The target is a DUF4325 domain-containing protein from Rhodobacterales.

Target sequence: MTKIDLVRLTKNKVRMLTGQIRGVESRALYSLDELEASGSPIQICAPESLEAITTSFVQGFLGATVYERGDEAVDALYDFSLLPKTLEDDFRVGIERLKLHSAARRRESP

Starting binder sequence: SAAERKRFLPELSQSFRILRAISRQRIHGSPAARAQLREIRERFRPRLKSPEFIREARAYARKRGFGKPFRELLRLLD

Here is the predicted structure of the unmutated complex.
Amino acid sequence: MTKIDLVRLTKNKVRMLTGQIRGVESRALYSLDELEASGSPIQICAPESLEAITTSFVQGFLGATVYERGDEAVDALYDFSLLPKTLEDDFRVGIERLKLHSAARRRESP
Amino acid sequence: SAAERKRFLPELSQSFRILRAISRQRIHGSPAARAQLREIRERFRPRLKSPEFIREARAYARKRGFGKPFRELLRLLD
């Protein structure tokens, strides 16, 4: 099990993570493509100073997971239990939107 | 719908925490903060015309200590 700490993104000063481009860049910083391919669960934790994670950030951070590996992939690969409930919910809001977008894309593709 | 109600409170909590973070960091003018404020406005503008939504959001804000973010949300939608 690999643990990643969002403190590398916030530097203990930023109170919210935002921006789809920043989400994509952060994905690369943690090498999530490679960690996900390893099959070992990825545990996420965050510094106390982080108060919010925006839906756009989650879309950049986990979009590839949902679109390339499927709607169930986030639950199979990630463990949010170390996060405060508020931040876990922030991830869940973004993930649910990704699943809706993924489902809509499949219905459009005959 | 049940799915929309299930998402409602987490989205409201997220938006209040975003508003509070922007205020605490004093970054209202930044491009990233302005983008988030627009997203919050668009997310809740249709819902805040409902008296039932306003009543539930106020109750939640009072219960969880989001009084100031709730007033900021109302100003944002005005």
């Amino acid at each position: 099990m690999t643990k990643i700490d969002l403190v590398r993104l916030t530097k203990n000063k930023v109170r919210m993570l935002t921006g789809q481009i920043r989400g994509v860049e952060s994905r690369a910083l943690y090498s999530l493509d490679e960690l996900e391919a390893s099959g070992s669960p990825i545990q996420i934790c965050a510094p106390e100073s982080l108060e919010a994670i925006t839906t756009s950030f989650v879309q950049g951070f986990l979009g590839a997971t949902v679109y390339e590996r499927g709607d169930e992939a986030v639950d199979a690969l990630y463990d949010f239990s170390l996060l405060p409930k508020t931040l876990e919910d922030d991830f869940r809001v973004g993930i649910e939107r990704l699943k809706l977008h993924s489902a809509a894309r499949r219905r459009e593709s005959p | 719908s049940a799915a929309e109600r299930k998402r409602f409170l987490p989205e409201l909590s997220q938006s209040f925490r975003i508003l509070r973070a922007i205020s605490r960091q004093r970054i209202h003018g930044s491009p990233a903060a302005r983008a988030q404020l627009r997203e919050i406005r668009e997310r809740f503008r249709p819902r805040l015309k409902s008296p039932e939504f306003i009543r539930e959001a106020r109750a939640y804000a009072r219960k969880r200590g989001f009084g100031k973010p709730f007033r900021e949300l109302l100003r944002l939608l005005d």

Every structure and binding effect described here is a computational prediction, not a measurement.

The first candidate changes R to K at position 17, in the binder's first helix, and appears in the model to impair binding severely. R17 hydrogen-bonds to the backbone of target E51, rests against target T86 and forms a salt bridge with target D90. With K17, no reliable complex is predicted. Lysine keeps the charge, but probably cannot bridge these partners as arginine's broad guanidinium group does.

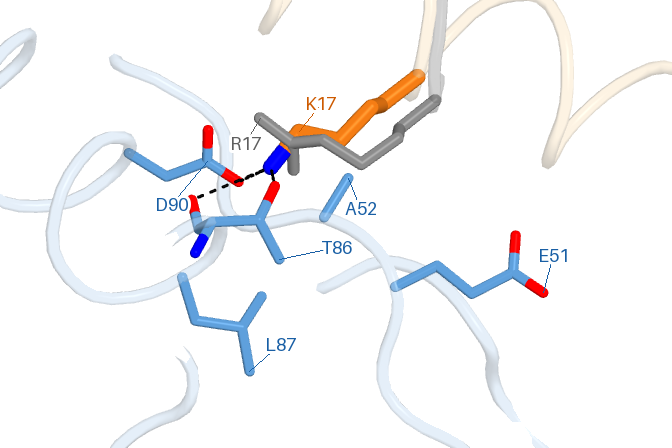
R to K at position 17 near target E51, T86 and D90, with the old side chain gray, the new one orange and target residues blue. Dashes in these pictures mark polar contacts in a single prediction; some don't hold up in repeat predictions, and the text doesn't count them.

The next candidate combines A to R at position 21 with R to Y at position 43, and the predicted effect is strongly unfavorable. Binder A21 sits against target R15 and M16, while R43, in the second helix, hydrogen-bonds to target T55. The pair leaves the binder's placement uncertain. An arginine beside target R15 could bring crowding and repulsion, but this candidate cannot separate the edits.

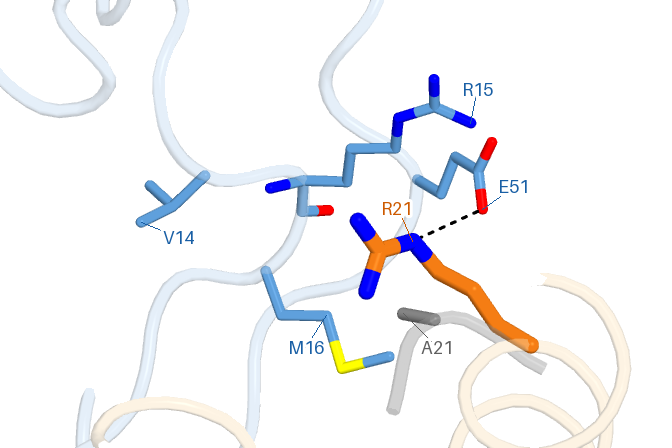
A to R at position 21, beside target R15, M16 and E51.

On its own, R to Y at position 43 is expected to lower affinity. Tyrosine removes a positive charge near target R97, but gives up the hydrogen bond to target T55 and finds no lasting contact. The loss is smaller than with the pair, suggesting that R21 adds harm of its own.

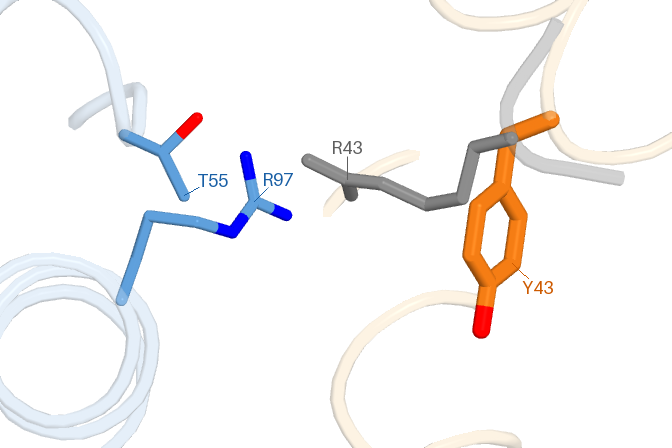
R to Y at position 43, with target T55 and R97.

The variant with R to H at position 17 shows greatly reduced predicted binding, and no dependable binding mode emerges. Histidine is shorter and mostly uncharged, so it is unlikely to link the target's E51 backbone and D90 as arginine does.

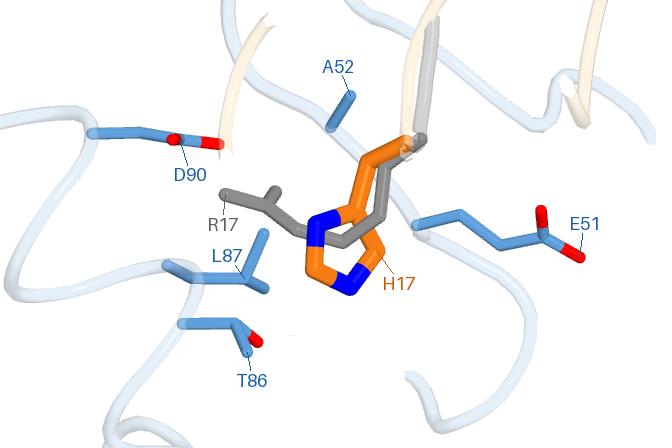
R to H at position 17, laid onto the earlier design's pose near target E51, T86 and D90.

After A to V at position 21, predicted binding is much better than that of the working design. Valine keeps alanine's contacts with target R15 and M16 and also reaches target E51, so its two extra methyl groups plausibly fill spare room against these loop residues. The gain comes even though binder R24 loses its packing on target R15 and its salt bridge with target E51, and binder Q25 loses its hydrogen bond to the R15 backbone. V21 joins the working design.

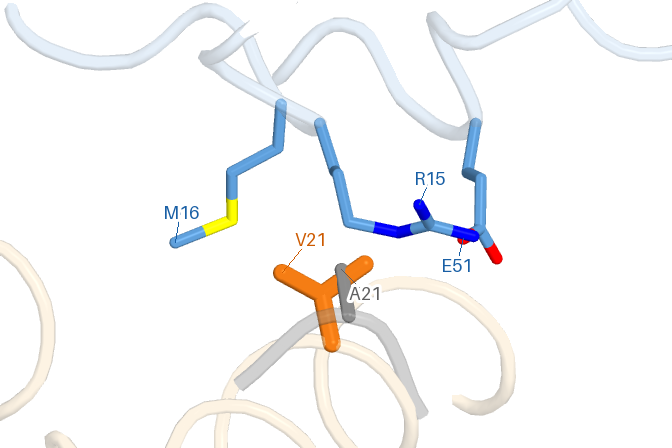
A to V at position 21, with target R15, M16 and E51.

Q to L at position 14, together with F to L at position 53, appears to impair modelled binding sharply, leaving no well-defined pose. Binder Q14 hydrogen-bonds to the backbone of target I53 and lies against target D90. Leucine cannot make that bond. Binder F53, in the third helix, has no persistent target contact but might support the fold, so either edit could contribute.

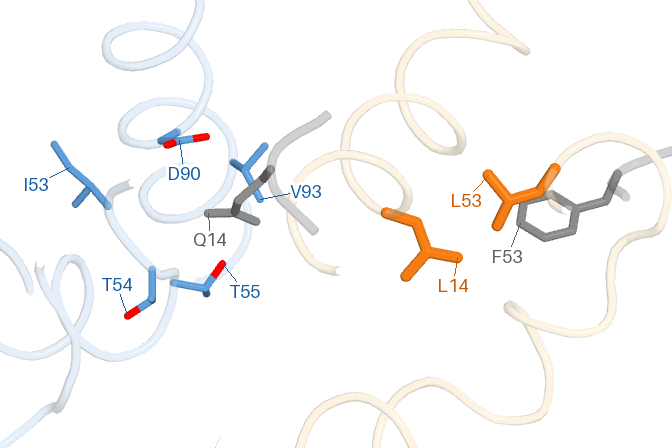
Q to L at position 14 and F to L at position 53, laid onto the earlier design's pose, with target I53, T54 and D90.

For Q to H at position 14, the computed effect is strongly unfavorable. Histidine touches target T54, D90 and V93 and hydrogen-bonds to D90, but the bond to the target's I53 backbone disappears. Binder E11 trades its contact with target V93 for a salt bridge with target R97, binder I18 leaves target T54, and binder R20 loses its salt bridge with target E51. The ring seems to unsettle the helix, at a cost the new contacts do not repay.

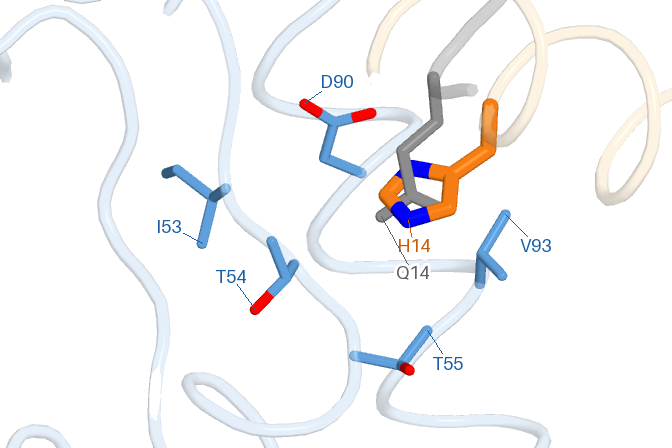
Q to H at position 14, among target I53, T54, D90 and V93.

Making both Q to Y at position 14 and V to W at position 21 is expected to lower affinity greatly. Q14's backbone hydrogen bond and V21's fit against target R15, M16 and E51 give way to an unresolved interface. Either aromatic ring may be too large for its site.

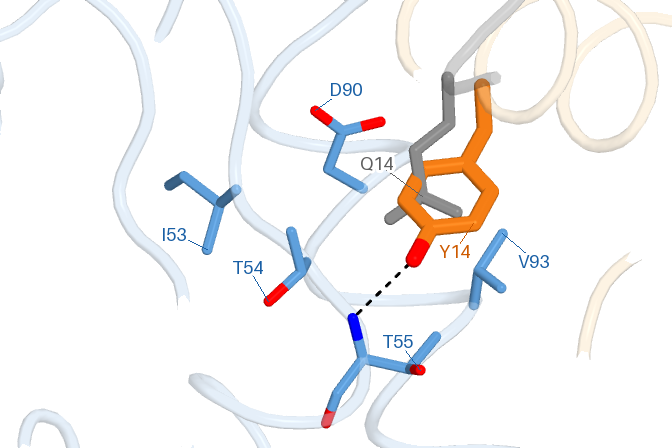
Q to Y at position 14, with target I53, T54, D90 and V93.

The variant with R to E at position 24 shows improved predicted binding. In the working design, binder R24 only grazes target E51, whereas glutamate forms a salt bridge with target R15. Reversing the charge apparently turns a nearly idle residue into a useful partner, although binder R20 now lies near the like-charged target R15. E24 is carried forward alongside V21.

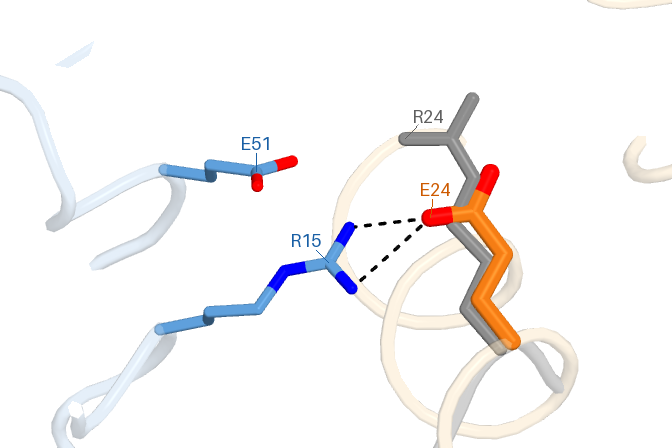
R to E at position 24, with target R15 and E51.

With Q to E at position 14 and R to K at position 17, computed binding is far worse than that of the working design, and the model cannot place the binder reliably. Glutamate lacks the amide hydrogens that glutamine can offer the target's I53 backbone, and it brings negative charge toward target D90. However, K17 was already damaging alone, so the share due to E14 is unknown.

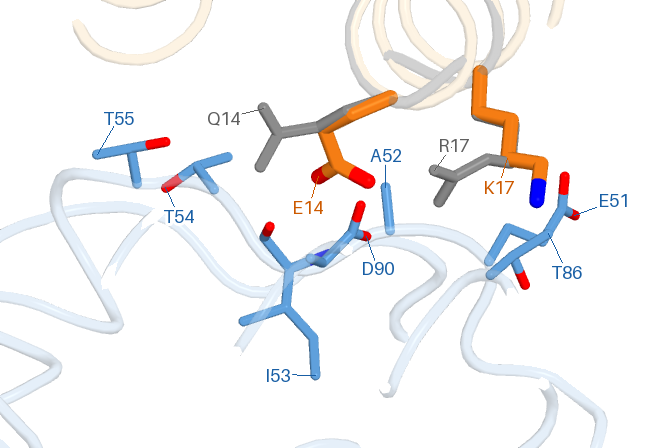
Q to E at position 14 and R to K at position 17, laid onto the earlier design's pose near target E51, I53 and D90.

F to L at position 16 appears to have essentially no effect on predicted binding. Neither side chain stays in contact with the target, which likely explains the tolerance. Binder Q36 stops packing against target T18 at no evident cost. The working design keeps F16.

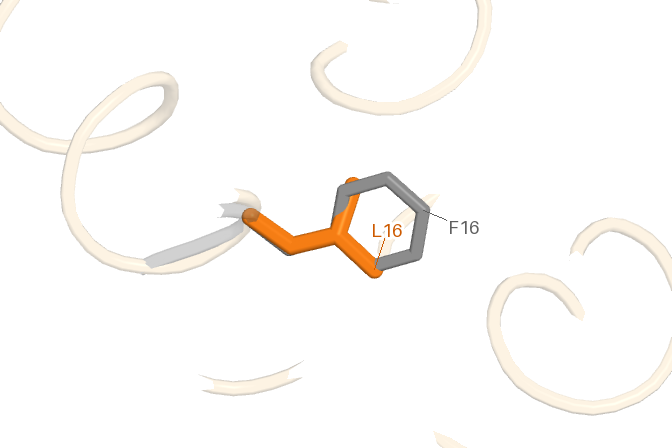
F to L at position 16, with no target residue close enough to be drawn.

Another candidate pairs R to L at position 17 with I to L at position 18, and the predicted effect is highly unfavorable, with no trustworthy pose. Leucine can supply neither R17's hydrogen bond nor its salt bridge. Binder I18 lies against target M16 and T54, where different branching might matter, but the earlier edits at position 17 suggest that losing arginine is enough.

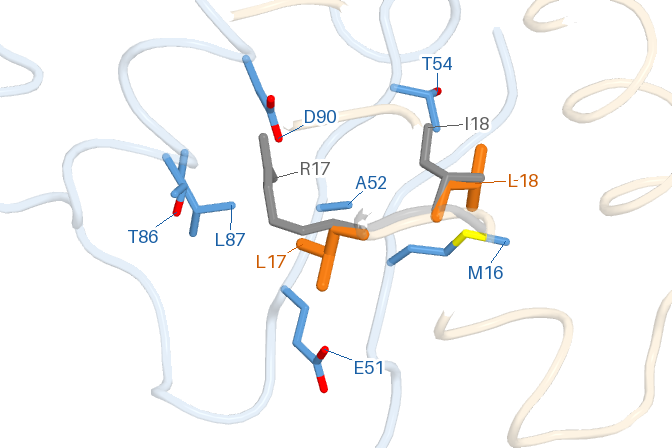
R to L at position 17 and I to L at position 18, laid onto the earlier design's pose near target M16, E51, T54 and D90.

Reverting V to A at position 21 is expected to lower affinity substantially. Where valine contacts target R15, M16 and E51, alanine merely brushes R15. Binder E24 and Q25 settle against target R15, and E24 comes near the like-charged target E51. This supports the idea that valine's bulk matters, with E24 present as well as without it.

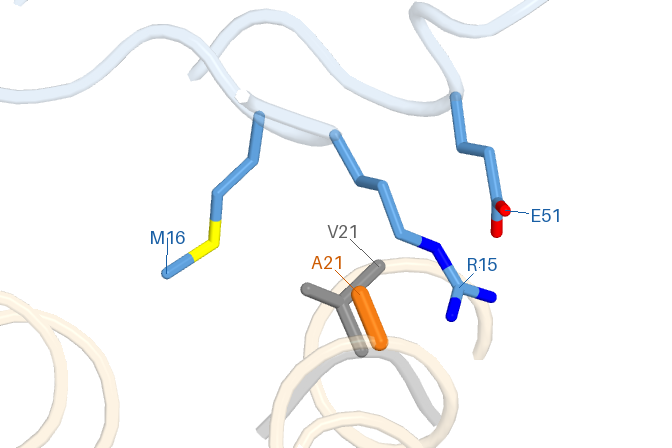
V to A at position 21, with target R15, M16 and E51.

The variant with I to V at position 18 shows roughly unchanged predicted binding. The shorter side chain keeps target M16 but loses target T54, while binder Q14 gains a hydrogen bond to target D90. These changes may offset each other. I18 stays in the working design.

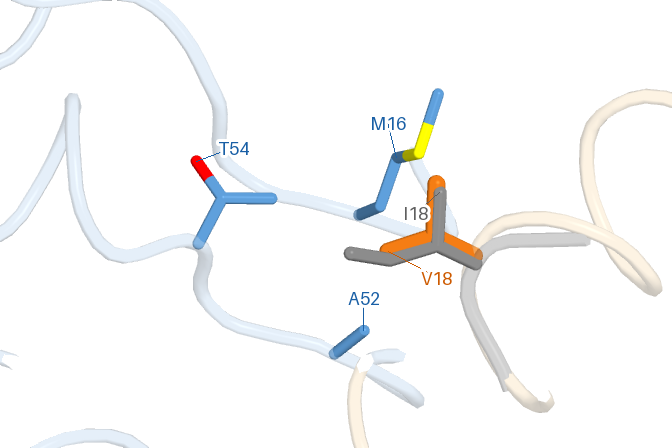
I to V at position 18, with target M16, A52 and T54.

After E to Q at position 11 and R to F at position 17, modelled binding is much worse than that of the working design, and no convincing complex forms. Binder E11 touches target V93 and forms a salt bridge with target R97, which neutral glutamine cannot preserve. Phenylalanine cannot reproduce R17's polar contacts. Position 17 is the likelier cause given its history, but Q11 is not tested alone.

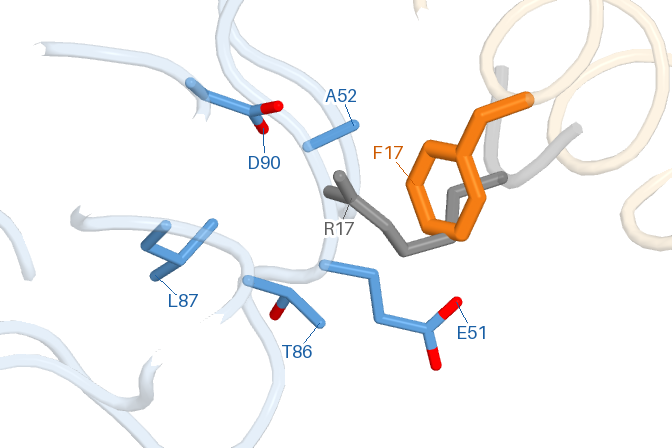
R to F at position 17, near target E51, T86 and D90.

P to A at position 10, combined with Q to E at position 36, appears to improve binding in the model. Alanine lies against target D89 as proline did, and generally suits a helix better. In the binder's second helix, Q36 hydrogen-bonds to target T18 and S56 and packs against T18 and T54. E36 keeps all of this and adds a hydrogen bond to T54, consistent with a carboxylate being a good acceptor for hydroxyl groups. Neither edit can be credited alone, and both are carried forward.

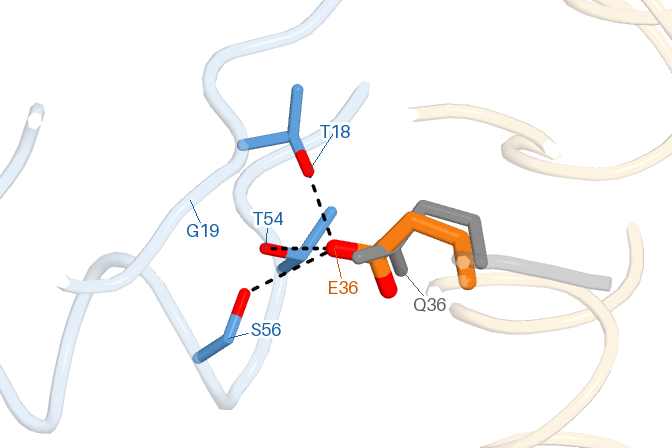
Q to E at position 36, with target T18, G19, T54 and S56.

This candidate is the best overall. It differs from the start by A10, V21, E24 and E36, has a confidently modelled interface, and is predicted to bind far better.

Final binder sequence: SAAERKRFLAELSQSFRILRVISEQRIHGSPAARAELREIRERFRPRLKSPEFIREARAYARKRGFGKPFRELLRLLD

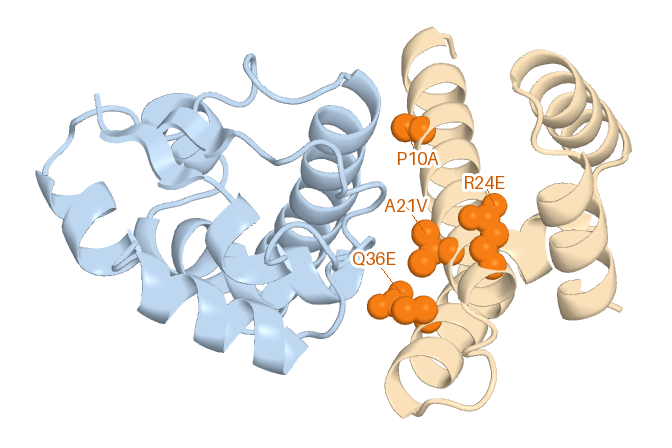
The final complex, with the target pale blue, the binder pale orange and side chains that differ from the start as orange spheres.

Against this target, the predictions favor a first helix anchored by Q14 and R17, which hydrogen-bond to the backbone of target I53 and E51 respectively and both meet target D90. Every candidate that replaces either fares much worse, even when lysine preserves the charge at 17. Beside them, the target's R15 and M16 loop favors compact hydrophobic side chains on the binder: isoleucine or valine at 18, and valine at 21. Alanine at 21 seems too small, while arginine and tryptophan, tried only in pairs, have nothing to recommend them.

Around this center, the predictions favor glutamate at binder position 24, opposite target R15, and arginine over tyrosine at 43, opposite target T55. They also favor E36, facing the target's T18, T54 and S56, in combination with A10. Binder position 16 tolerates leucine but gains nothing from it. The edits to avoid are those that give up the two backbone hydrogen bonds, even when they offer new contacts in exchange.